# Side-chain changes in a nanobody against VPS29

The target was vacuolar protein sorting-associated protein 29 (VPS29) from Parabasalia: MLILVIGDLHIPSRSYSIPAVFKESLSTGKIHQILCTGNLCTRSEIEMLRKFCSDVQIVRGEFDEDDVTECEQLSVTVGSFKIGLVSSYTLIPSNDKARLAAKARELDADILAFGGGHQAGMYQKDGKLYINPGSATGAFCAENPEPRPSFILINIQGNSAITYIYTLEADGTMKVDKDVFQKEGEDE

The starting binder was a 125-residue nanobody (VHH): EVQLVESGGGLVQPGGSLRLSCAASGVTGEKLAMGWFRQAPGKGREFVATHVINSDGDRTNYADSVKGRFTISRDNAGNSVYLQMNSLRAEDTAVYYCLFIILGGRGGGLPEDYWGQGTQVTVSS

A model of the two together, with the target as the first chain:
């Protein structure tokens, strides 16, 4: 099952569109669910995401218009995994690892997705996976003034998740970084 | 069409060794990852090992139950993946499936999972 994690579009204020190569890749009907970390920033971008998959779950970004969503955290269950989604602007200091760990515990999440900083990345801590999809448009921010467009896919297979970070490089090539997250071997 | 053929399964005594092989043919896309899963009777398919291909180097991951006993490897072309299984135990008895994950198309396709049909490993005294 493929889960798309995407966010920080900042349309129209910082960008007009996600890359055409992303639209082409994501329009295949293979996406099971979309988890959006916010900053779209209008309802039109929700409709664009629905062209890739009808199941779109969104948490609010600090720059989203009021009619996008008011949700600041949620969780979904996919296979044996519980995936949490949290609005990064509620984390002080910004994307602090201790605050993220507290949110993952609060949501009882195996995987926690969050935005902000416009830098795609993933790390594992204390049996949990933490993922940031970066900016799907490559929108600038103070922490990362020249980000590359990126998104994350999670391929869930039983009690294993293979995570893919897609990054559109400056030369137009697509880079795909991969890692495996295994739930703890002790099912409890 | 991508086809995966597993081999190397069989009957072995506890403490013994086996080497599983999986050969891929018909691959036209970039290989992103390859690995091994297993399924014991009456249980779900569980993770055993993966070999992930990245631009900054390959990475391997193992289930806790097999760490130190099992080793995943591949040939240089990435057309075959292997699982060296040492110090085998009765609880390792399962059907072992290889997995290849291949990028569908170039420069922006989605990952696609390809599974073998499985090879039986039986560990009994």
């Amino acid at each position: 099952m493929l889960i798309l994690v995407i966010g920080d579009l900042h349309i129209p204020s910082r960008s007009y569109s996600i890359p055409a190569v992303f639209k082409e890749s994501l329009s295949t009907g293979k996406i099971h669910q979309i988890l959006c970390t916010g900053n779209l920033c209008t309802r039109s971008e929700i409709e664009m995401l629905r062209k890739f998959c009808s199941d779109v779950q969104i948490v609010r970004g600090e720059f989203d218009e009021d009619d996008v969503t008011e949700c600041e955290q949620l969780s979904v269950t996919v296979g044996s995994f519980k995936i949490g989604l949290v609005s990064s602007y509620t984390l002080i200091p910004s994307n602090d690892k201790a605050r993220l760990a507290a949110k993952a515990r609060e949501l009882d999440a195996d995987i926690l997705a969050f935005g902000g900083g416009h830098q795609a990345g993933m790390y594992q801590k204390d049996g949990k996976l933490y993922i940031n999809p970066g900016s799907a448009t490559g929108a600038f921010c103070a922490e990362n003034p020249e980000p590359r467009p990126s998104f994350i896919l999670i391929n869930i297979q039983g009690n294993s998740a293979i995570t893919y970070i897609y990054t559109l490089e400056a030369d137009g090539t697509m880079k795909v970084d991969k890692d495996v997250f295994q739930k703890e071997g002790e099912d409890e | 069409e991508v086809q995966l053929v597993e081999s190397g399964g069989g009957l072995v005594q506890p403490g013994g060794s086996l080497r599983l092989s999986c050969a891929a043919s018909g691959v036209t896309g970039e290989k992103l990852a390859m690995g091994w899963f297993r399924q014991a009777p009456g249980k779900g398919r569980e993770f055993v090992a993966t070999h992930v291909i990245n631009s900054d180097g390959d990475r391997t991951n193992y289930a806790d139950s097999v760490k130190g006993r099992f080793t995943i490897s591949r040939d240089n072309a990435g057309n075959s993946v292997y699982l060296q299984m040492n110090s085998l135990r009765a609880e390792d008895t399962a059907v072992y499936y290889c997995l290849f994950i291949i990028l569908g198309g170039r420069g922006g396709g989605l990952p696609e999972d390809y599974w073998g049909q499985g090879t039986q490993v039986t560990v009994s005294s």

The site on the target combined strand residues, including L2, L153, N155, Q157, Y164, Y166 and much of the stretch from M174 to Q182, with helical S25 and loop residue K30. The binder's CDR2 lay along target K178 to V180, while CDR3 reached target S25, K30 and the two tyrosines. CDR1 and several framework residues also made contact.

Residues are numbered sequentially along each chain, without an antibody numbering scheme. All structures and binding effects here were computed, and none was measured. Each candidate was built from the working design, the best one up to that point, and compared with it.

## I101→Q

Binder I101, in CDR3, packed against target Y164. The predicted effect of I101→Q on binding was a large reduction, and the starting sequence remained the working design.

No reliable bound arrangement emerged, so the new contacts were unknown. Glutamine may have fitted poorly because it put a long side chain with a polar tip into a confined space beside the tyrosine.

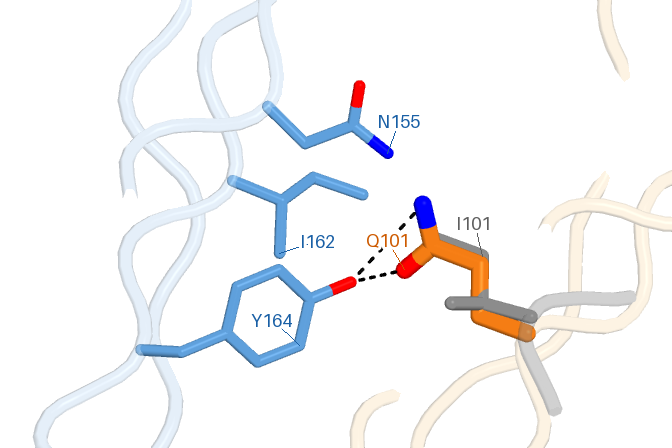
I101→Q near target N155, I162 and Y164, with the old side chain gray, the new one orange and target residues blue. The close-ups each come from a single predicted structure, whose polar contacts are dashed; the text follows the consensus of the predictions, so the two can differ.

## I53→W

Binder I53, in CDR2, made a backbone hydrogen bond to target K178. I53→W produced tighter predicted binding and was carried forward.

Tryptophan kept that bond and added no target contact of its own. Nearby, binder N54 now packed on target D177 and the S55 backbone hydrogen-bonded to it, while binder R59 lost its salt bridge to target D179. The large ring may have acted indirectly, by adjusting how CDR2 lay along the strand.

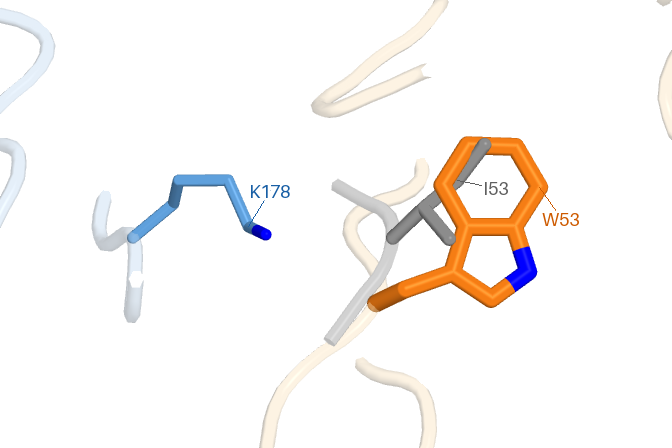
I53→W beside target K178.

## I101→S + G108→R

In CDR3, binder I101 rested on target Y164, and the G108 backbone hydrogen-bonded to target S25. The pair was predicted to reduce engagement of the target and was dropped.

Serine only grazed Y164. Arginine kept the backbone bond, packed on target V21 and formed a salt bridge with target E24, but binder L110 lost its packing on target K30. The added contacts may not have repaid the lost packing, although neither change could be blamed individually.

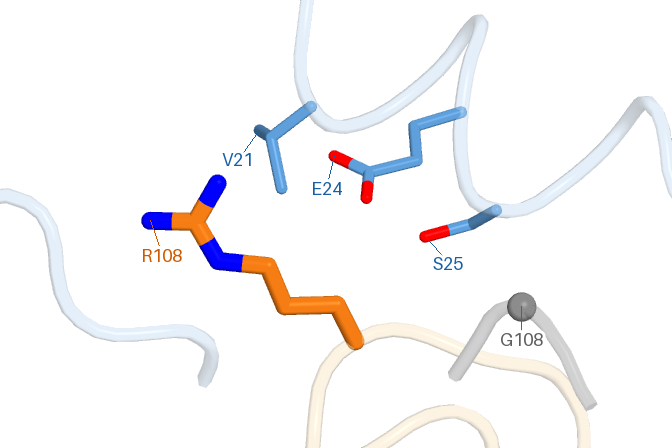
G108→R with target V21, E24 and S25, the earlier binder superimposed on the new pose.

## I101→S + L103→R

These two CDR3 residues of the binder each packed on a target tyrosine, I101 on Y164 and L103 on Y166. The computed verdict was that the pair stabilized binding, and it entered the working design.

Serine again made little contact with Y164. Arginine reached target M174, packing on it and hydrogen-bonding to its backbone. Binder L110 gained target L153 but lost K30, and the backbone bond from binder S55 to target D177 disappeared.

Arginine offers both a hydrocarbon stem for packing and a tip that donates hydrogen bonds, which plausibly suited this spot. L103→R was a better partner for I101→S than G108→R had been, but it was never tested alone.

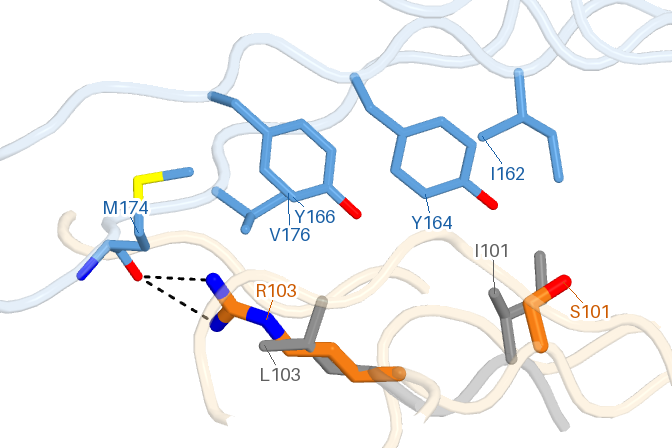
L103→R + I101→S among target I162, Y164, Y166, M174 and V176.

## R59→F

Binder R59, in CDR2, made only slight contact with target K178 in the working design. With R59→F, predicted affinity worsened sharply, and the arginine stayed.

Phenylalanine found no stable contact, and binder S55 lost a hydrogen bond to target D177. The small contact lost did not explain so large a drop. One possibility was that arginine's positive charge complemented the acidic D177 and D179 of the target even without a persistent salt bridge.

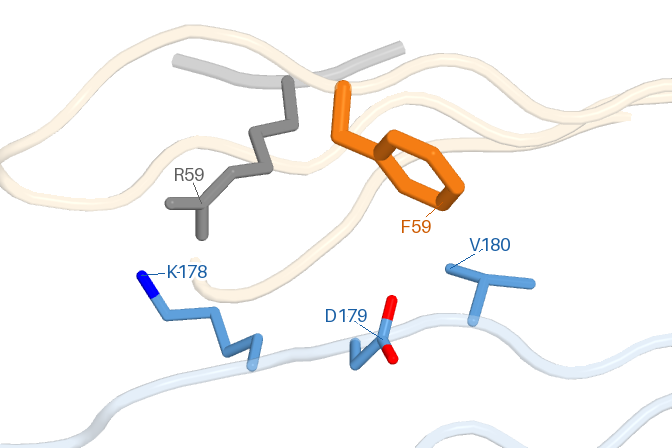
R59→F near target K178, D179 and V180.

## G108→R

Binder G108 held target S25 through a backbone hydrogen bond. Swapping in arginine, this time on its own, was predicted to leave an about equally good binder, so glycine was retained.

Arginine again kept the bond, packed on target V21 and paired with E24. Binder R103 shifted its packing from target M174 to V176. An exposed salt bridge often gains little, because both charges give up favorable contact with water, and that may have applied here.

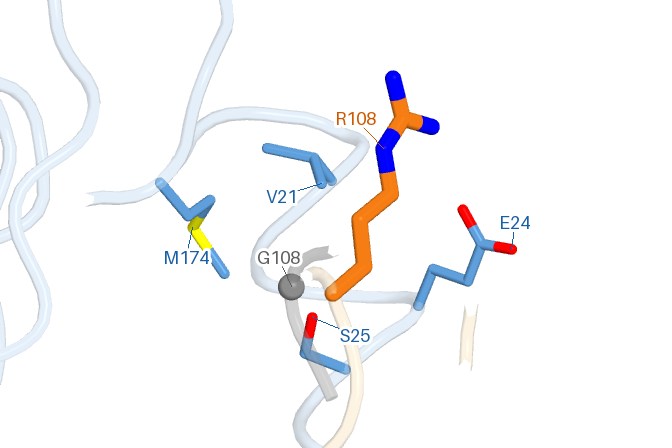
G108→R with target V21, E24, S25 and M174.

## V52→L

Binder V52, in CDR2, packed on target K178. The modelled effect of V52→L was roughly neutral, and the working design did not change.

Leucine extended the packing to target D179 and V180. Binder S55 gained contact with target K175 and a backbone bond to D177, and binder R103 gained target V176. The position apparently accepted either aliphatic side chain, and the broader contact brought no clear benefit.

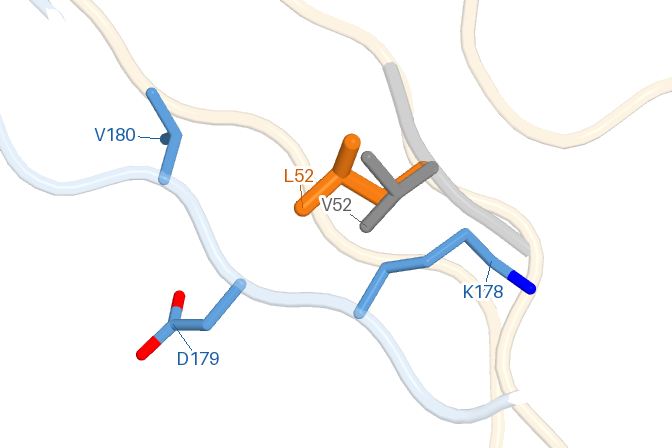
V52→L against target K178, D179 and V180.

## R103→Q + G108→L

Binder R103 packed on target M174 and hydrogen-bonded to its backbone, while binder G108 bonded to target S25. Together the changes produced much weaker predicted binding, and both were discarded.

Leucine kept the backbone bond and packed widely, on target V21, F22, S25, F151, Y166 and M174. Glutamine, shorter than arginine and uncharged, made no lasting contact, and binder S55 lost its hydrogen bond to target D177. Losing the arginine's hold was a plausible cause, but leucine might also have crowded the loop. The pair could not separate these explanations.

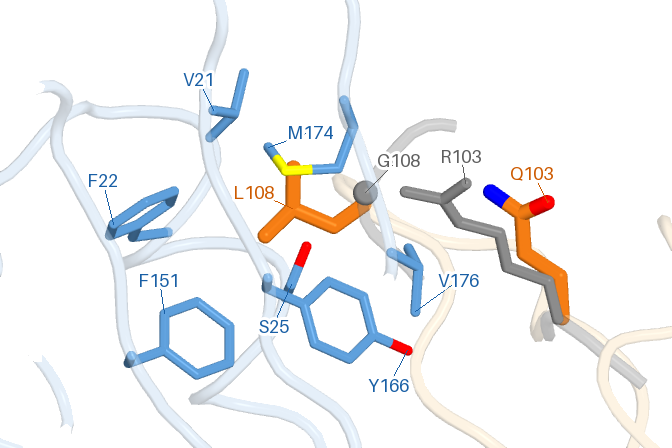
G108→L + R103→Q among target V21, F22, S25, F151, Y166, M174 and V176.

## L32→E + D113→L

Binder L32, in CDR1, packed on target Y164, V176 and K178. Binder D113, in CDR3, hydrogen-bonded to target N155 and Q157. Predicted engagement fell relative to the working design, which was kept.

Glutamate formed a salt bridge with K178 and still packed on it and V176, but left Y164. Leucine lay against N155 and Q157 without hydrogen bonds. Binder R103 moved from target M174 to Y166 and V176, and binder L110 lost target L153. Either change could have been costly, since one brought charge to a partly nonpolar patch and the other removed the partner of two amides.

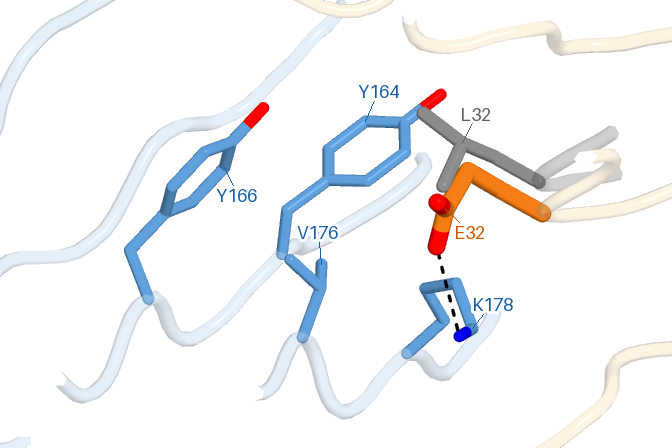
L32→E with target Y164, Y166, V176 and K178.

## G109→P + L110→P

In CDR3, the backbone of binder G109 hydrogen-bonded to target Y166, and binder L110 packed on target S25, L26 and L153. The pair was computed to be strongly destabilizing for binding and was set aside.

The candidate had no dependable docked structure. Proline restricts backbone angles and lacks an amide hydrogen, so two in a row probably distorted the loop, besides removing the leucine's reach.

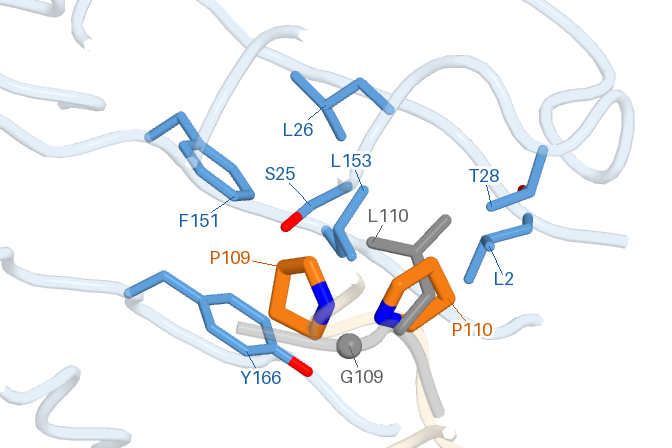
L110→P + G109→P near target L2, S25, L26, T28, F151, L153 and Y166.

## P111→R

Binder P111, in CDR3, nestled against target L153, Y164 and Y166. Predicted affinity worsened greatly with P111→R, so proline remained.

The binder could not be placed with confidence. The compact ring likely both fitted this leucine and tyrosine patch and fixed the bend of the loop, and a long, charged arginine would do neither.

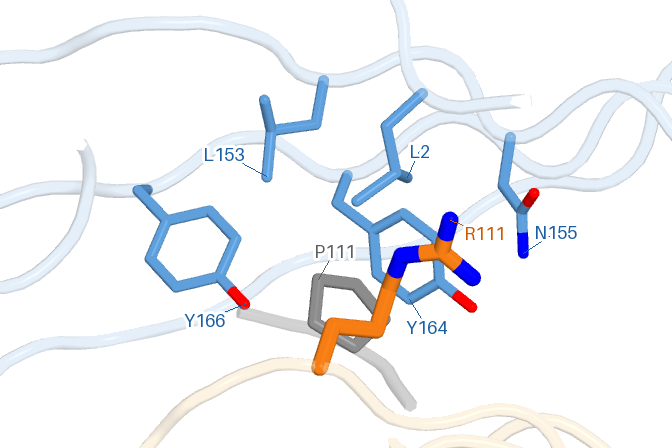
P111→R superimposed on the earlier design's pose, with target L2, L153, N155, Y164 and Y166.

## D113→T

Binder D113 hydrogen-bonded to both N155 and Q157 of the target. Swapping in threonine was predicted to make a weaker binder, and aspartate was retained.

Threonine bonded only to N155, and a regained backbone bond from binder S55 to target D177 did not rescue the candidate. A carboxylate seemed better able than a single hydroxyl to serve both amides, in keeping with the earlier decline when leucine occupied this position.

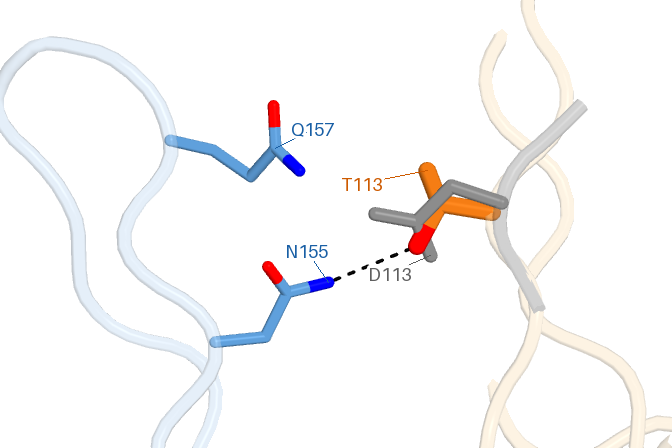
D113→T beside target N155 and Q157.

## S55→R + S101→G

Binder S55, in CDR2, hydrogen-bonded to target D177, and binder S101, in CDR3, only brushed target Y164. The predicted effect of the pair was an improvement, and both changes joined the working design.

Neither new residue held a steady target contact. Binder V52 spread onto target D179 and V180, while binder T50 lost target V180 and binder N54 lost its packing on target D177. These shifts did not clearly explain the gain. Arginine might have complemented the nearby acidic residues, or glycine might have let CDR3 settle differently, but neither was tested alone.

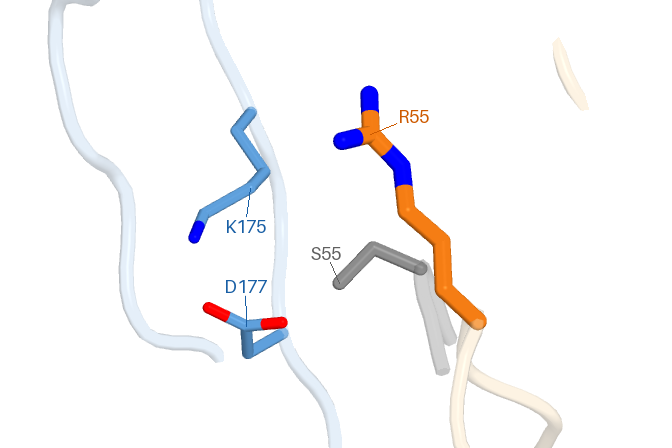
S55→R near target K175 and D177.

## E112→W

Binder E112, in CDR3, packed on target K30 and formed a salt bridge with it. E112→W produced far weaker predicted binding and was not adopted.

No trustworthy complex was obtained. Tryptophan removed the charge pairing and added a bulky ring, and either could have unseated this part of the loop.

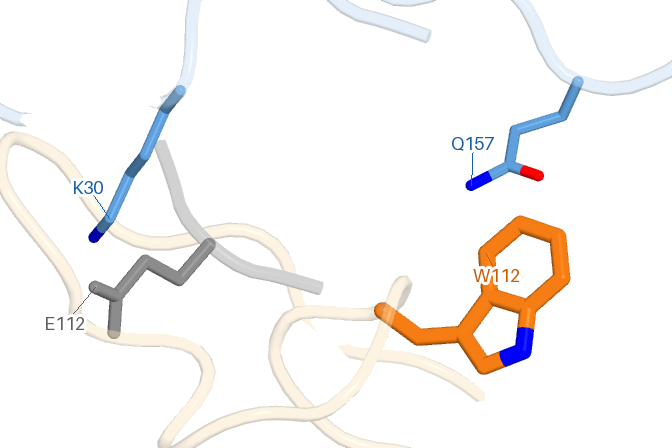
E112→W superimposed on the earlier design's pose, with target K30 and Q157.

## P111→V

Binder P111 still packed on target L153, Y164 and Y166. With valine there, modelled engagement dropped steeply, and proline was kept.

Again the binding arrangement was uncertain. Valine is nonpolar and close to proline in size, yet it shared arginine's outcome. This suggested that the ring's shape or its backbone constraint mattered beyond simple hydrophobicity.

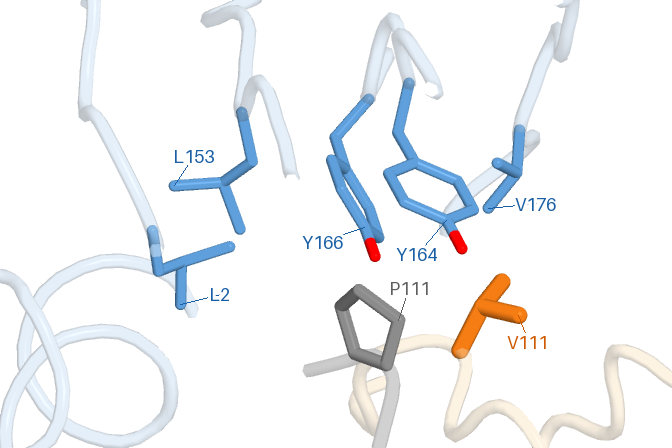
P111→V among target L2, L153, Y164, Y166 and V176.

## G109→S + D113→T

Binder G109 made a backbone hydrogen bond to target Y166, and binder D113 bonded to target N155 and Q157. The pair was predicted to destabilize binding severely and was discarded.

No convincing bound structure resulted. D113→T alone had caused a milder decline in an earlier working design, which hinted that serine added to the damage. Position 109 may have needed glycine's backbone freedom or its lack of a side chain.

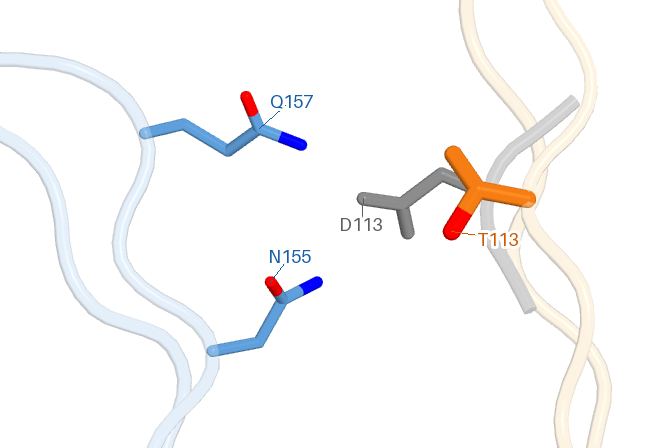
D113→T superimposed on the earlier design's pose, with target N155 and Q157.

## G107→L + G108→A

In CDR3, binder G107 lightly touched target S25, and the backbone of binder G108 hydrogen-bonded to it. Predicted affinity worsened markedly, leaving the working design as it was.

The candidate's placement on the target was unresolved. Since position 108 had accepted arginine, suspicion fell more on leucine at 107, or on the loss of two adjacent glycines from a flexible stretch.

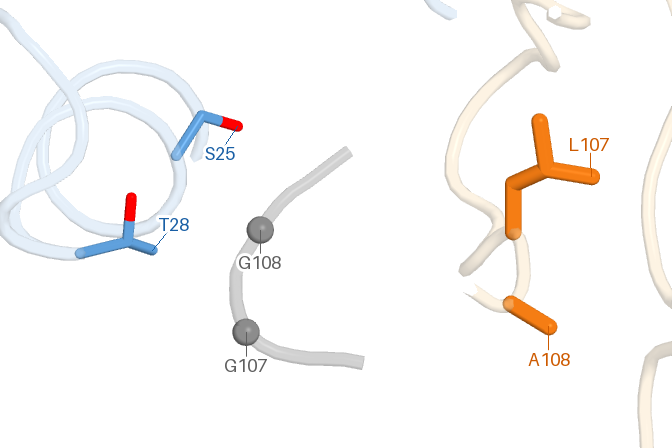
G107→L + G108→A superimposed on the earlier design's pose, with target S25 and T28.

## The resulting design

The best design overall carried I53→W + S55→R + I101→G + L103→R, with position 101 having passed through serine: EVQLVESGGGLVQPGGSLRLSCAASGVTGEKLAMGWFRQAPGKGREFVATHVWNRDGDRTNYADSVKGRFTISRDNAGNSVYLQMNSLRAEDTAVYYCLFGIRGGRGGGLPEDYWGQGTQVTVSS

It was predicted to bind far better than the starting nanobody, and its interface was modelled with confidence. Binder R59 once again formed a salt bridge with target D179, and binder R103 bonded to the backbone of target M174 while packing on V176.

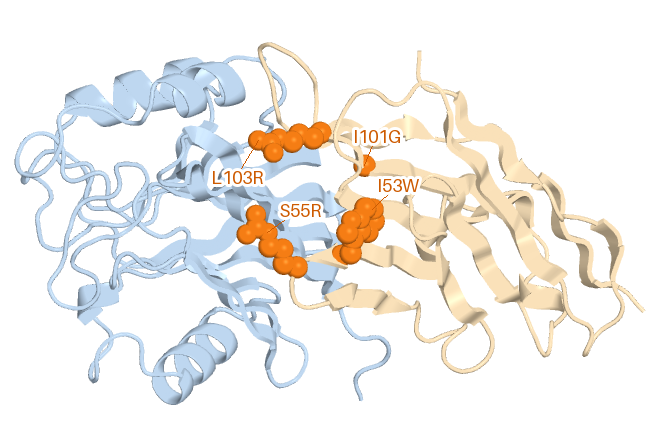
The final complex, with the target pale blue, the binder pale orange and the side chains that differ from the start as orange spheres.

## What this target wanted from a binder

The predictions favored keeping the CDR3 stretch from G107 to D113 intact. Binder G108 and G109 supplied backbone bonds to target S25 and Y166, L110 covered target L2, S25 and L153, and P111 fitted against target L153 and both tyrosines. Acidic side chains suited the polar residues nearby, with binder E112 facing target K30 and D113 bridging target N155 and Q157.

Along the target strand from M174 to V180, the predictions favored tryptophan at binder position 53, arginine at 59 and either valine or leucine at 52. Arginines at 55 and 103 and a small residue at 101 were also favored, though only as parts of paired changes. Binder L32 packed on target Y164, V176 and K178, and framework residues F37, F47 and N61 completed the interface without being varied.

The changes to avoid, by these predictions, were glutamine at binder position 101, phenylalanine at 59, arginine or valine at 111, tryptophan at 112 and loss of the carboxylate at 113. Paired changes that replaced G107, G109, L110 or R103 also fared very poorly. Extra contacts alone, as with G108→R and V52→L, did not improve predicted binding.